Fitting a nanobody to a DUF3788 family protein

The chemical problem at this site is that greasy and polar side chains sit next to one another. The target, a DUF3788 family protein from Phocaeicola paurosaccharolyticus, presents strands in which isoleucine, valine and aromatic rings mix with serine, threonine and asparagine, bordered by helical residues and charged loops. A binder has to cover the nonpolar surface without leaving the neighbouring polar groups cut off from water and short of partners.

Target sequence: MEEKVLSIKEIFPNDEVLENILGKSYIAFSELRERLSEYNIIPEWTFYNDTKCWLCKLLLKKKNLAWLSANEGSFIVTCYFLERHLEDVEKSPISQTTKEAFYVSKSWGKLTPMTIVTSGETINNDIIEMILLKKTLK

Starting nanobody (VHH), 115 residues: QVQLQESGGGLVQAGGSLRLSCAVSGITDNIPVMYWYRQAPGKQRELVAIINYGGQTEYADSAKGRFTISRDNTKNTVYLQMDNLKPEDTAVYYCNAFVELPFYWGQGTQVTVSS

A model of the two together, with the target as the first chain:
């Protein structure tokens, strides 16, 4: 039916829609949302006409800490870091596996994405760690 | 425009092997995550395998031990090696890529496994 996830502007990604798309990983999404709410980090979904899909910002007030993108049975959380943040990433408690993937993703002189995939019922705790790190950076 | 093109499908006897490829064009940046999905007739499309830019992989239970996802980052190409194929693996196989923030789908390639 839907070839592209969350591609209908008139269908807001409420809990029912997200559960249908994410399947088992909706459990992980719910866990993430609950844990982030403890830090007053709130998801904000917006439909973007250029990409023709709904994308989610994880906001602390007006500051966008991370993006969440939904796929069938999976979601990805992306944090962007600047070159001046690289030492902070290195010193952080984020796992070495996630750091190594980040270092090889390139573009150290511009914004560099750290991406973490979730496809099961639990999140990788690195998602929380990278968002909290982003929260502290200027 | 970002485009994904699958290839390598076909008819194979049970116990055989196939290697699927998916080339991603229309982008110059890294592709952080690539996926394979499949959809059998009358069934929901299901996740088969995931690979990130660093080479870490995840597999659906139905694929573990028989299928291997891999990627060539210099060609923006993802592969699915399918061994010991069974009739229940018959499906259209789709590649899918996370490009920046949205996901993009290929058109699919048919895999038919005869008994």
């Amino acid at each position: 039916m839907e070839e592209k996830v969350l591609s209908i502007k008139e269908i807001f990604p409420n809990d029912e829609v997200l559960e249908n798309i994410l399947g088992k990983s909706y459990i992980a999404f719910s866990e993430l949302r609950e844990r982030l709410s403890e830090y007053n980090i709130i998801p904000e979904w917006t439909f973007y006409n250029d990409t023709k899909c709904w994308l989610c910002k994880l906001l602390l007030k007006k500051k966008n800490l991370a993006w969440l993108s939904a796929n069938e049975g999976s979601f990805i959380v992306t944090c962007y870091f600047l070159e001046r943040h690289l030492e902070d990433v290195e010193k952080s408690p984020i796992s070495q596996t996630t750091k190594e993937a980040f270092y090889v993703s390139k573009s150290w002189g511009k914004l560099t994405p750290m991406t973490i995939v979730t496809s099961g019922e639990t999140i990788n705790n690195d998602i929380i760690e990278m968002i909290l790190l982003k929260k502290t950076l200027k | 425009q970002v485009q994904l093109q699958e290839s390598g499908g076909g008819l194979v006897q049970a116990g055989g092997s196939l290697r699927l490829s998916c080339a991603v064009s229309g982008i110059t940046d890294n592709i952080p995550v690539m996926y394979w999905y499949r959809q059998a007739p009358g069934k929901q499309r299901e996740l088969v395998a995931i690979i990130n830019y660093g080479g870490q992989t995840e597999y659906a239970d139905s694929a573990k031990g028989r299928f291997t996802i891999s990627r060539d980052n210099t060609k923006n190409t993802v592969y699915l090696q399918m061994d010991n194929l069974k009739p229940e693996d018959t499906a259209v196989y789709y590649c899918n890529a996370f490009v920046e923030l949205p996901f993009y789908w290929g058109q699919g390639t048919q895999v038919t496994v005869s008994s």

Every structure and every change in binding here is computed rather than measured. Numbering is sequential along each chain, not an antibody scheme.

In the starting model, the binder's CDR3 lays Phe98, Leu101 and Phe103 on the target's strands. CDR1 meets the strands too, CDR2 reaches the helical residues, and framework residues Tyr37, Arg45 and Trp105 gather around target Glu72. Each mutant is made from the running best and compared with it.

Mutant 1. N30S in the binder is likely on par with the running best. Asn30 in CDR1 rests against target Lys106, a loop residue, while the shorter serine hydrogen bonds to that lysine's backbone. One modest contact seems to replace another of similar worth, and Asn30 stays.

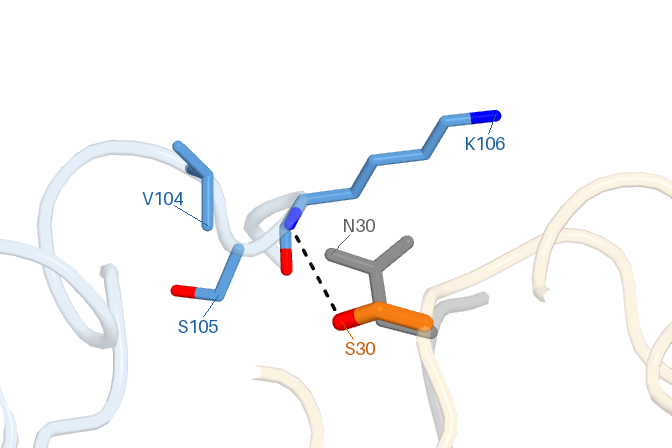
N30S beside target Val104, Ser105 and Lys106, with the old side chain in gray, the new one in orange and target residues in blue. Each close-up shows one of several predicted models, with close polar atoms joined by dashes; the text goes by what most predictions agree on, which may be fewer bonds.

Mutant 2. If G54A is introduced, the prediction is improved binding. Gly54 in CDR2 has no lasting contact with the target, whereas the alanine methyl sits against Ala101 in the target's helix. Nearby, binder Gln56 goes from leaning on target Thr97 to hydrogen bonding with its backbone. The methyl plausibly fills a small nonpolar gap, and replacing glycine may also steady the loop. G54A is carried forward.

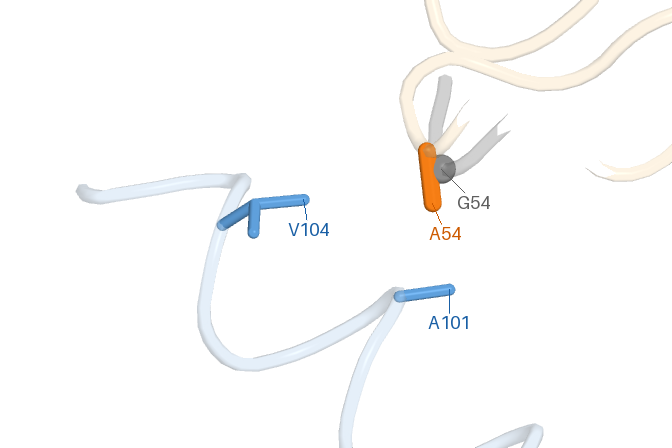
G54A with target Ala101 and Val104.

Mutant 3. F98Y is predicted to weaken binding to the target greatly. Phe98 in CDR3 lies against target Ile76 on a strand. The tyrosine mutant cannot be placed reliably on the target, so there are no new contacts to read. One possibility is that the added hydroxyl finds neither room nor a partner there. Phe98 stays.

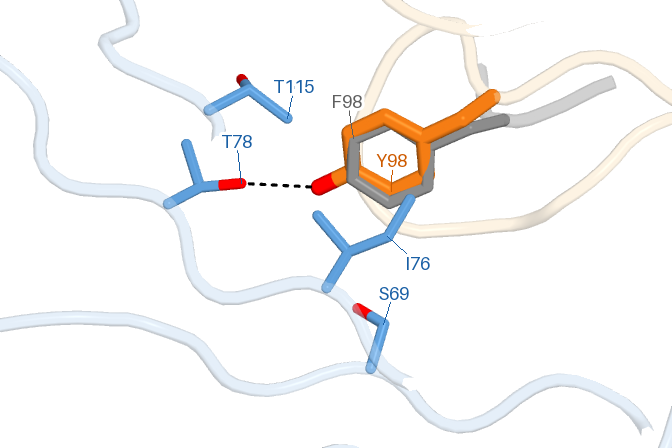
F98Y among target Ser69, Ile76, Thr78 and Thr115.

Mutant 4. The F98N mutant is expected to bind less strongly than the running best. Asparagine still touches target Ile76, but binder Tyr35 no longer packs against target Ser74, and binder Arg45 loses a hydrogen bond to the backbone of target Met1. A small polar amide is probably a poor substitute for a phenyl ring against isoleucine. Together with the tyrosine result, this suggests a preference for a wholly nonpolar side chain, and Phe98 is kept.

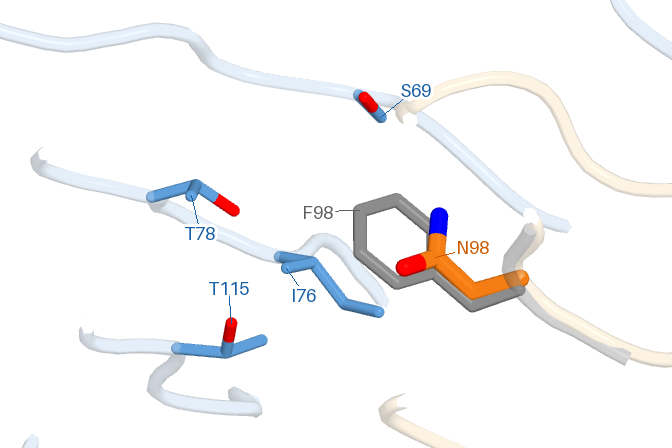
F98N with target Ser69, Ile76, Thr78 and Thr115.

Mutant 5. Y53F likely makes a poorer binder than the running best. Either ring at this CDR2 position rests on Val104 in the target's helix. Elsewhere, binder Asp29 gains contact with target Trp108, and the bond from binder Arg45 to target Met1 goes. The tyrosine hydroxyl has no evident partner on the target, so the local contacts do not explain the loss. The edit is dropped.

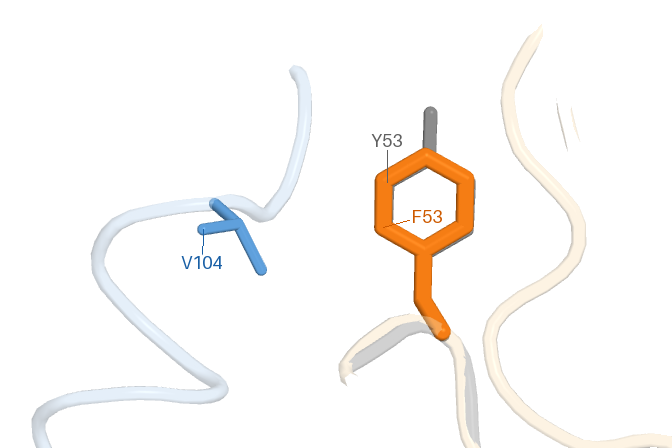
Y53F next to target Val104.

Mutant 6. With E100R introduced, the computed verdict is essentially no change. The binder's Glu100 in CDR3 makes no persistent target contact, while arginine reaches target Trp108. Binder Asp29 also meets that tryptophan, and binder Arg45 again lets go of target Met1. A charge reversal with so little effect suggests an exposed position, where an extra contact is worth little. Glu100 remains.

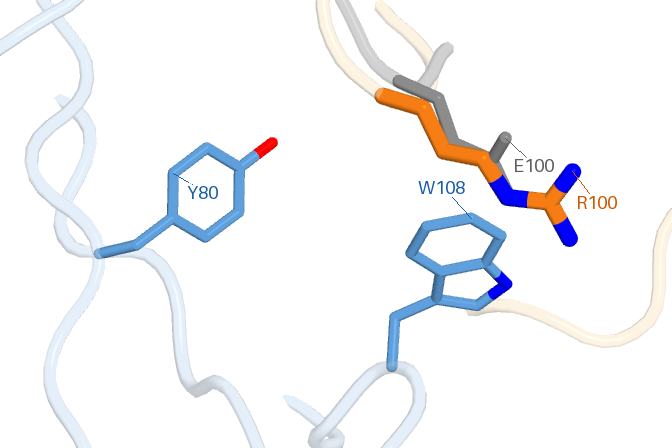
E100R with target Tyr80 and Trp108.

Mutant 7. P32L weakens predicted binding. Pro32 in CDR1 sits on target Thr115 in a strand, and leucine contacts target Pro113 instead. Binder Arg45 trades its bond to target Met1 for a salt bridge with target Glu3. The likely cost is the lost fit against the threonine, perhaps along with the restraint that proline puts on the loop. Pro32 stays.

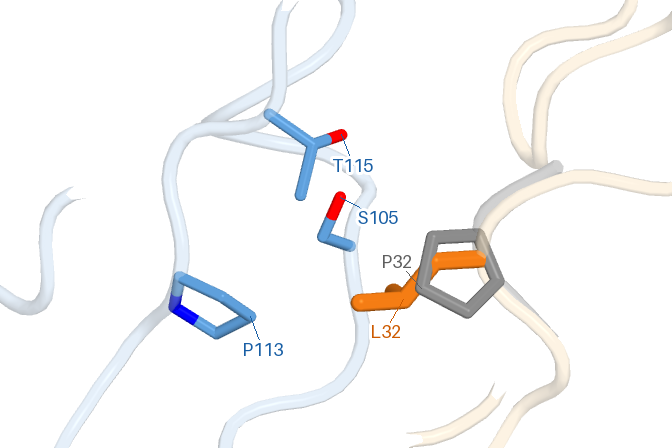
P32L near target Ser105, Pro113 and Thr115.

Mutant 8. The L101Y mutant is modelled as binding far less strongly than the running best. Leu101 in CDR3 nestles against target Leu55 and Trp67, and its backbone hydrogen bonds to target Ser69. Tyrosine keeps both packing partners, adds target Tyr80, and hydrogen bonds to Trp67 and Tyr80, but the backbone bond to Ser69 disappears. Binder Tyr35 also loses its packing against target Ser74, and binder Arg45 its bond to target Met1. The larger ring may push the loop out of its seat, at a cost the new contacts cannot repay. Leu101 is kept.

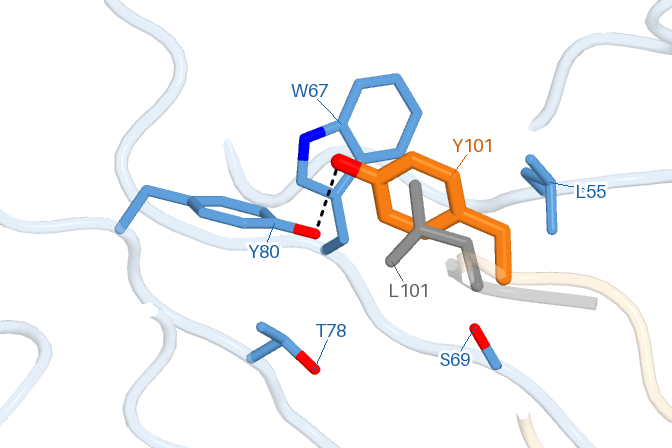
L101Y among target Leu55, Trp67, Ser69, Thr78 and Tyr80.

Mutant 9. Y35K likely gives a much poorer binder than the running best. Tyr35 in CDR1 both hydrogen bonds to target Ser74 and packs against it. No trustworthy arrangement of the complex emerges with lysine. Presumably a flexible, charged chain cannot replace a flat ring that holds its hydroxyl in position, and taking that charge out of water would be costly. Tyr35 stays.

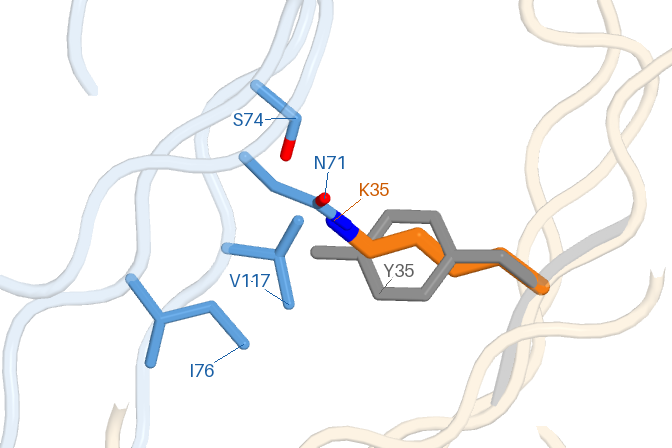
Y35K laid onto the earlier design's pose, with target Asn71, Ser74, Ile76 and Val117.

Mutant 10. If P32A is introduced, binding is expected to suffer. Alanine only grazes target Thr115, where proline makes a proper contact, and the bond from binder Arg45 to target Met1 is absent. Since a larger and a smaller nonpolar residue both fall short, the shape or rigidity of proline seems to matter more than greasiness alone. Pro32 is retained.

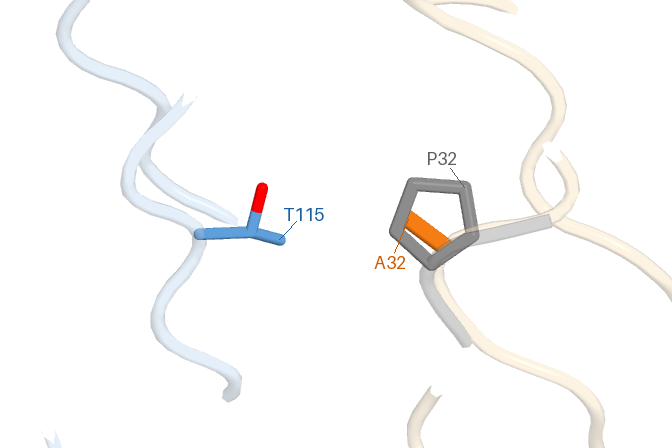
P32A beside target Thr115.

Mutant 11. V99I leaves predicted binding about unchanged. Neither valine nor isoleucine at this CDR3 position holds a contact with the target. Neighbouring Phe98 picks up target Ser69, and binder Arg45 loses target Met1. The extra carbon apparently has no target surface to cover, so Val99 stays.

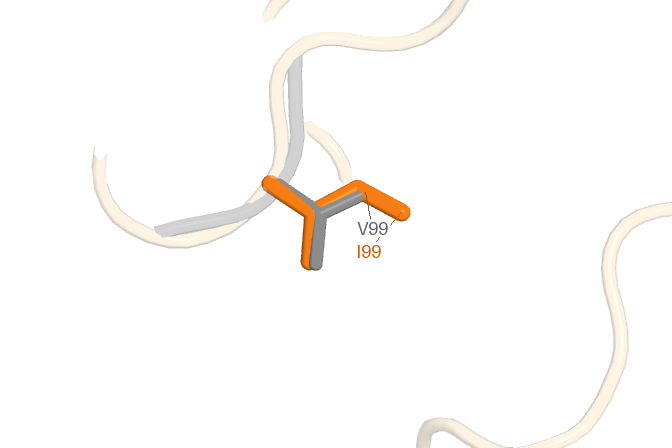
V99I, with no target residue close enough to be drawn.

Mutant 12. The A54L mutant is predicted to bind far less strongly than the running best. Alanine touches only target Ala101, while leucine spreads across the target's Glu100, Ala101 and Val104. Binder Gln56 loses its hydrogen bond to the backbone of target Thr97, binder Tyr35 its packing against target Ser74, and binder Arg45 its bond to target Met1. Meanwhile, binder Tyr37, Arg45 and Phe98 gain packing against target Asn71, Glu72 and Thr115, respectively. Such scattered changes suggest that leucine overfills a methyl-sized gap and shifts the whole nanobody. Ala54 stays.

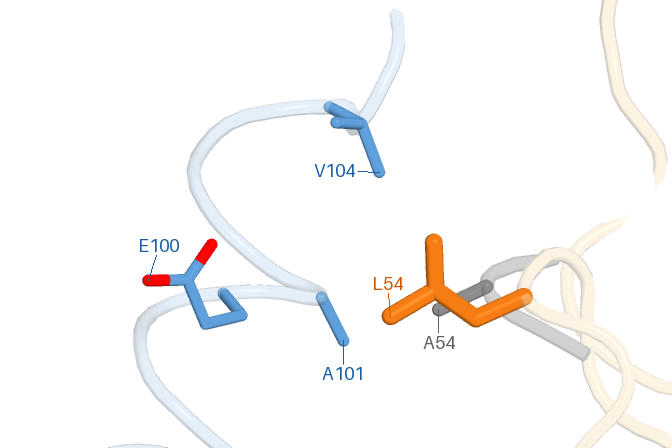
A54L with target Glu100, Ala101 and Val104.

Mutant 13. L101E in the binder likely binds much more poorly than the running best. Leucine covers target Leu55 and Trp67 while its backbone bonds to target Ser69, but the glutamate mutant settles into no dependable binding position. A carboxylate would probably give up its water on that nonpolar patch for little return. With tyrosine also disfavored, both size and polarity appear to count here, and Leu101 remains.

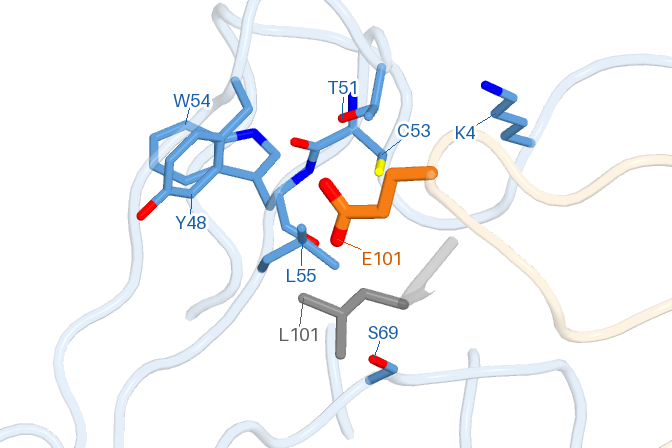
L101E laid onto the earlier design's pose, with target residues including Lys4, Cys53, Leu55 and Ser69.

Mutant 14. If P102V is introduced, the computed verdict is improvement. Pro102 in CDR3 touches only target Thr51, whereas valine also reaches target Lys4 and Cys53. Its neighbours adjust: binder Leu101 exchanges target Leu55 for Tyr80, and binder Phe98 gains target Ser69. The branched side chain plausibly fills this corner better, and removing proline may let the loop settle. The bond from binder Arg45 to target Met1 is lost here too, so it is a weak explanation for the earlier setbacks. P102V joins G54A in the running best.

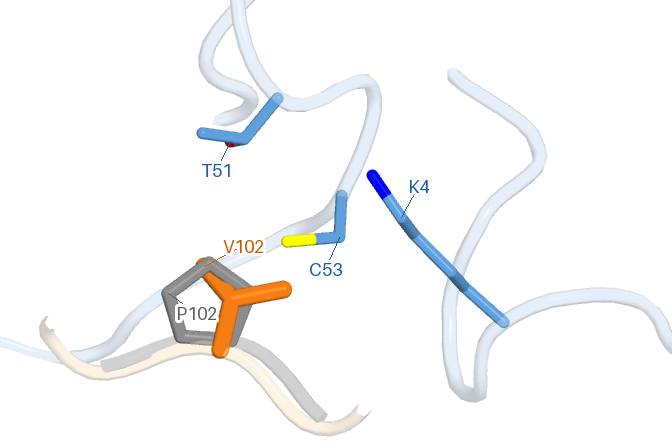
P102V with target Lys4, Thr51 and Cys53.

Mutant 15. Y53F, now made alongside Val102, leaves modelled binding about the same. In this background, both tyrosine and phenylalanine lie against target Val104 and Ser105. The hydroxyl looks dispensable here, although removing it is unfavorable in mutant 5, and the contacts give no clear reason for the difference. A verdict on an edit need not transfer between backgrounds. Tyr53 stays.

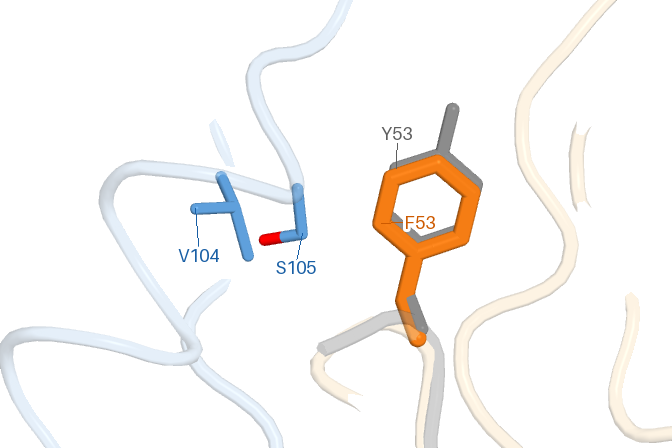
Y53F beside target Val104 and Ser105.

Mutant 16. The Y53S mutant is expected to bind about as strongly as the running best. Serine gives up the ring's contact with target Val104 and Ser105 and instead hydrogen bonds to the backbone of target Ala101. The polar bond may offset the lost packing, which would mean that this part of the helix can be engaged either way. The edit is not carried forward.

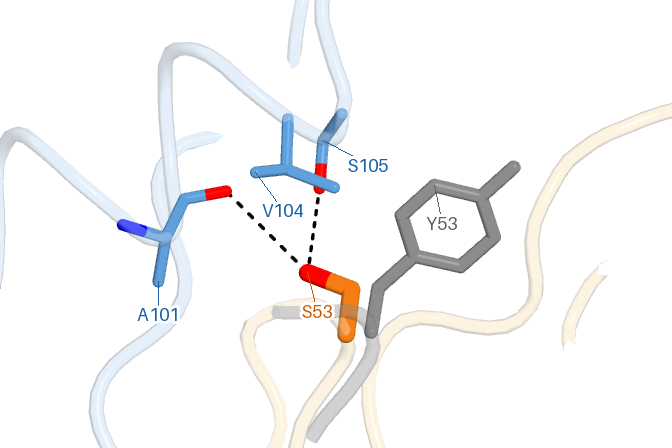
Y53S with target Ala101, Val104 and Ser105.

The overall best is G54A+P102V. It is predicted to bind far better than the starting nanobody, and its interface is modelled with confidence.

Final sequence: QVQLQESGGGLVQAGGSLRLSCAVSGITDNIPVMYWYRQAPGKQRELVAIINYAGQTEYADSAKGRFTISRDNTKNTVYLQMDNLKPEDTAVYYCNAFVELVFYWGQGTQVTVSS

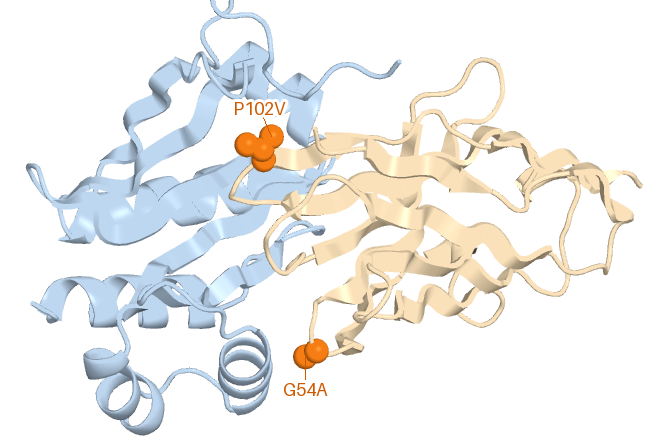
The whole final complex, with the target in pale blue, the binder in pale orange and the side chains changed by G54A+P102V as orange spheres.

So what does this target want? The predictions favor a closely fitted nonpolar centre on its strands. Binder Phe98 and Phe103 cover target Ser69 and Ile76, and binder Val33 and Ile50 cover target Val117. Binder Leu101 meets target Trp67, Thr78 and Tyr80 while keeping its backbone bond to target Ser69. Around that centre, the favored binder side chains are compact: proline at 32 against target Thr115, alanine at 54 against target Ala101, and valine at 102 against target Lys4, Thr51 and Cys53.

The modelled interface also gives the target's polar groups partners. Binder Tyr35 bonds to target Ser74, binder Tyr37 and Asn96 to target Asn71, and binder Glu58 to target Ser119, while binder Arg45 forms salt bridges with target Glu2 and Glu72. Of these polar residues only Tyr35 is tested by an edit, so the roles of the others, like those of Val33, Ile50 and Phe103, rest on the model alone. Binder positions 30, 99 and 100 tolerate the edits tried without benefiting, and 53 is tolerant once Val102 is present.

The predictions argue against a charge in place of binder Tyr35 or Leu101, added polarity at 98, replacement of Pro32, and extra bulk such as leucine at 54 or tyrosine at 101. Those last two touch more of the target yet are predicted to bind far more weakly, so favor side chains that fill the available space while leaving the surrounding hydrogen bonds in place.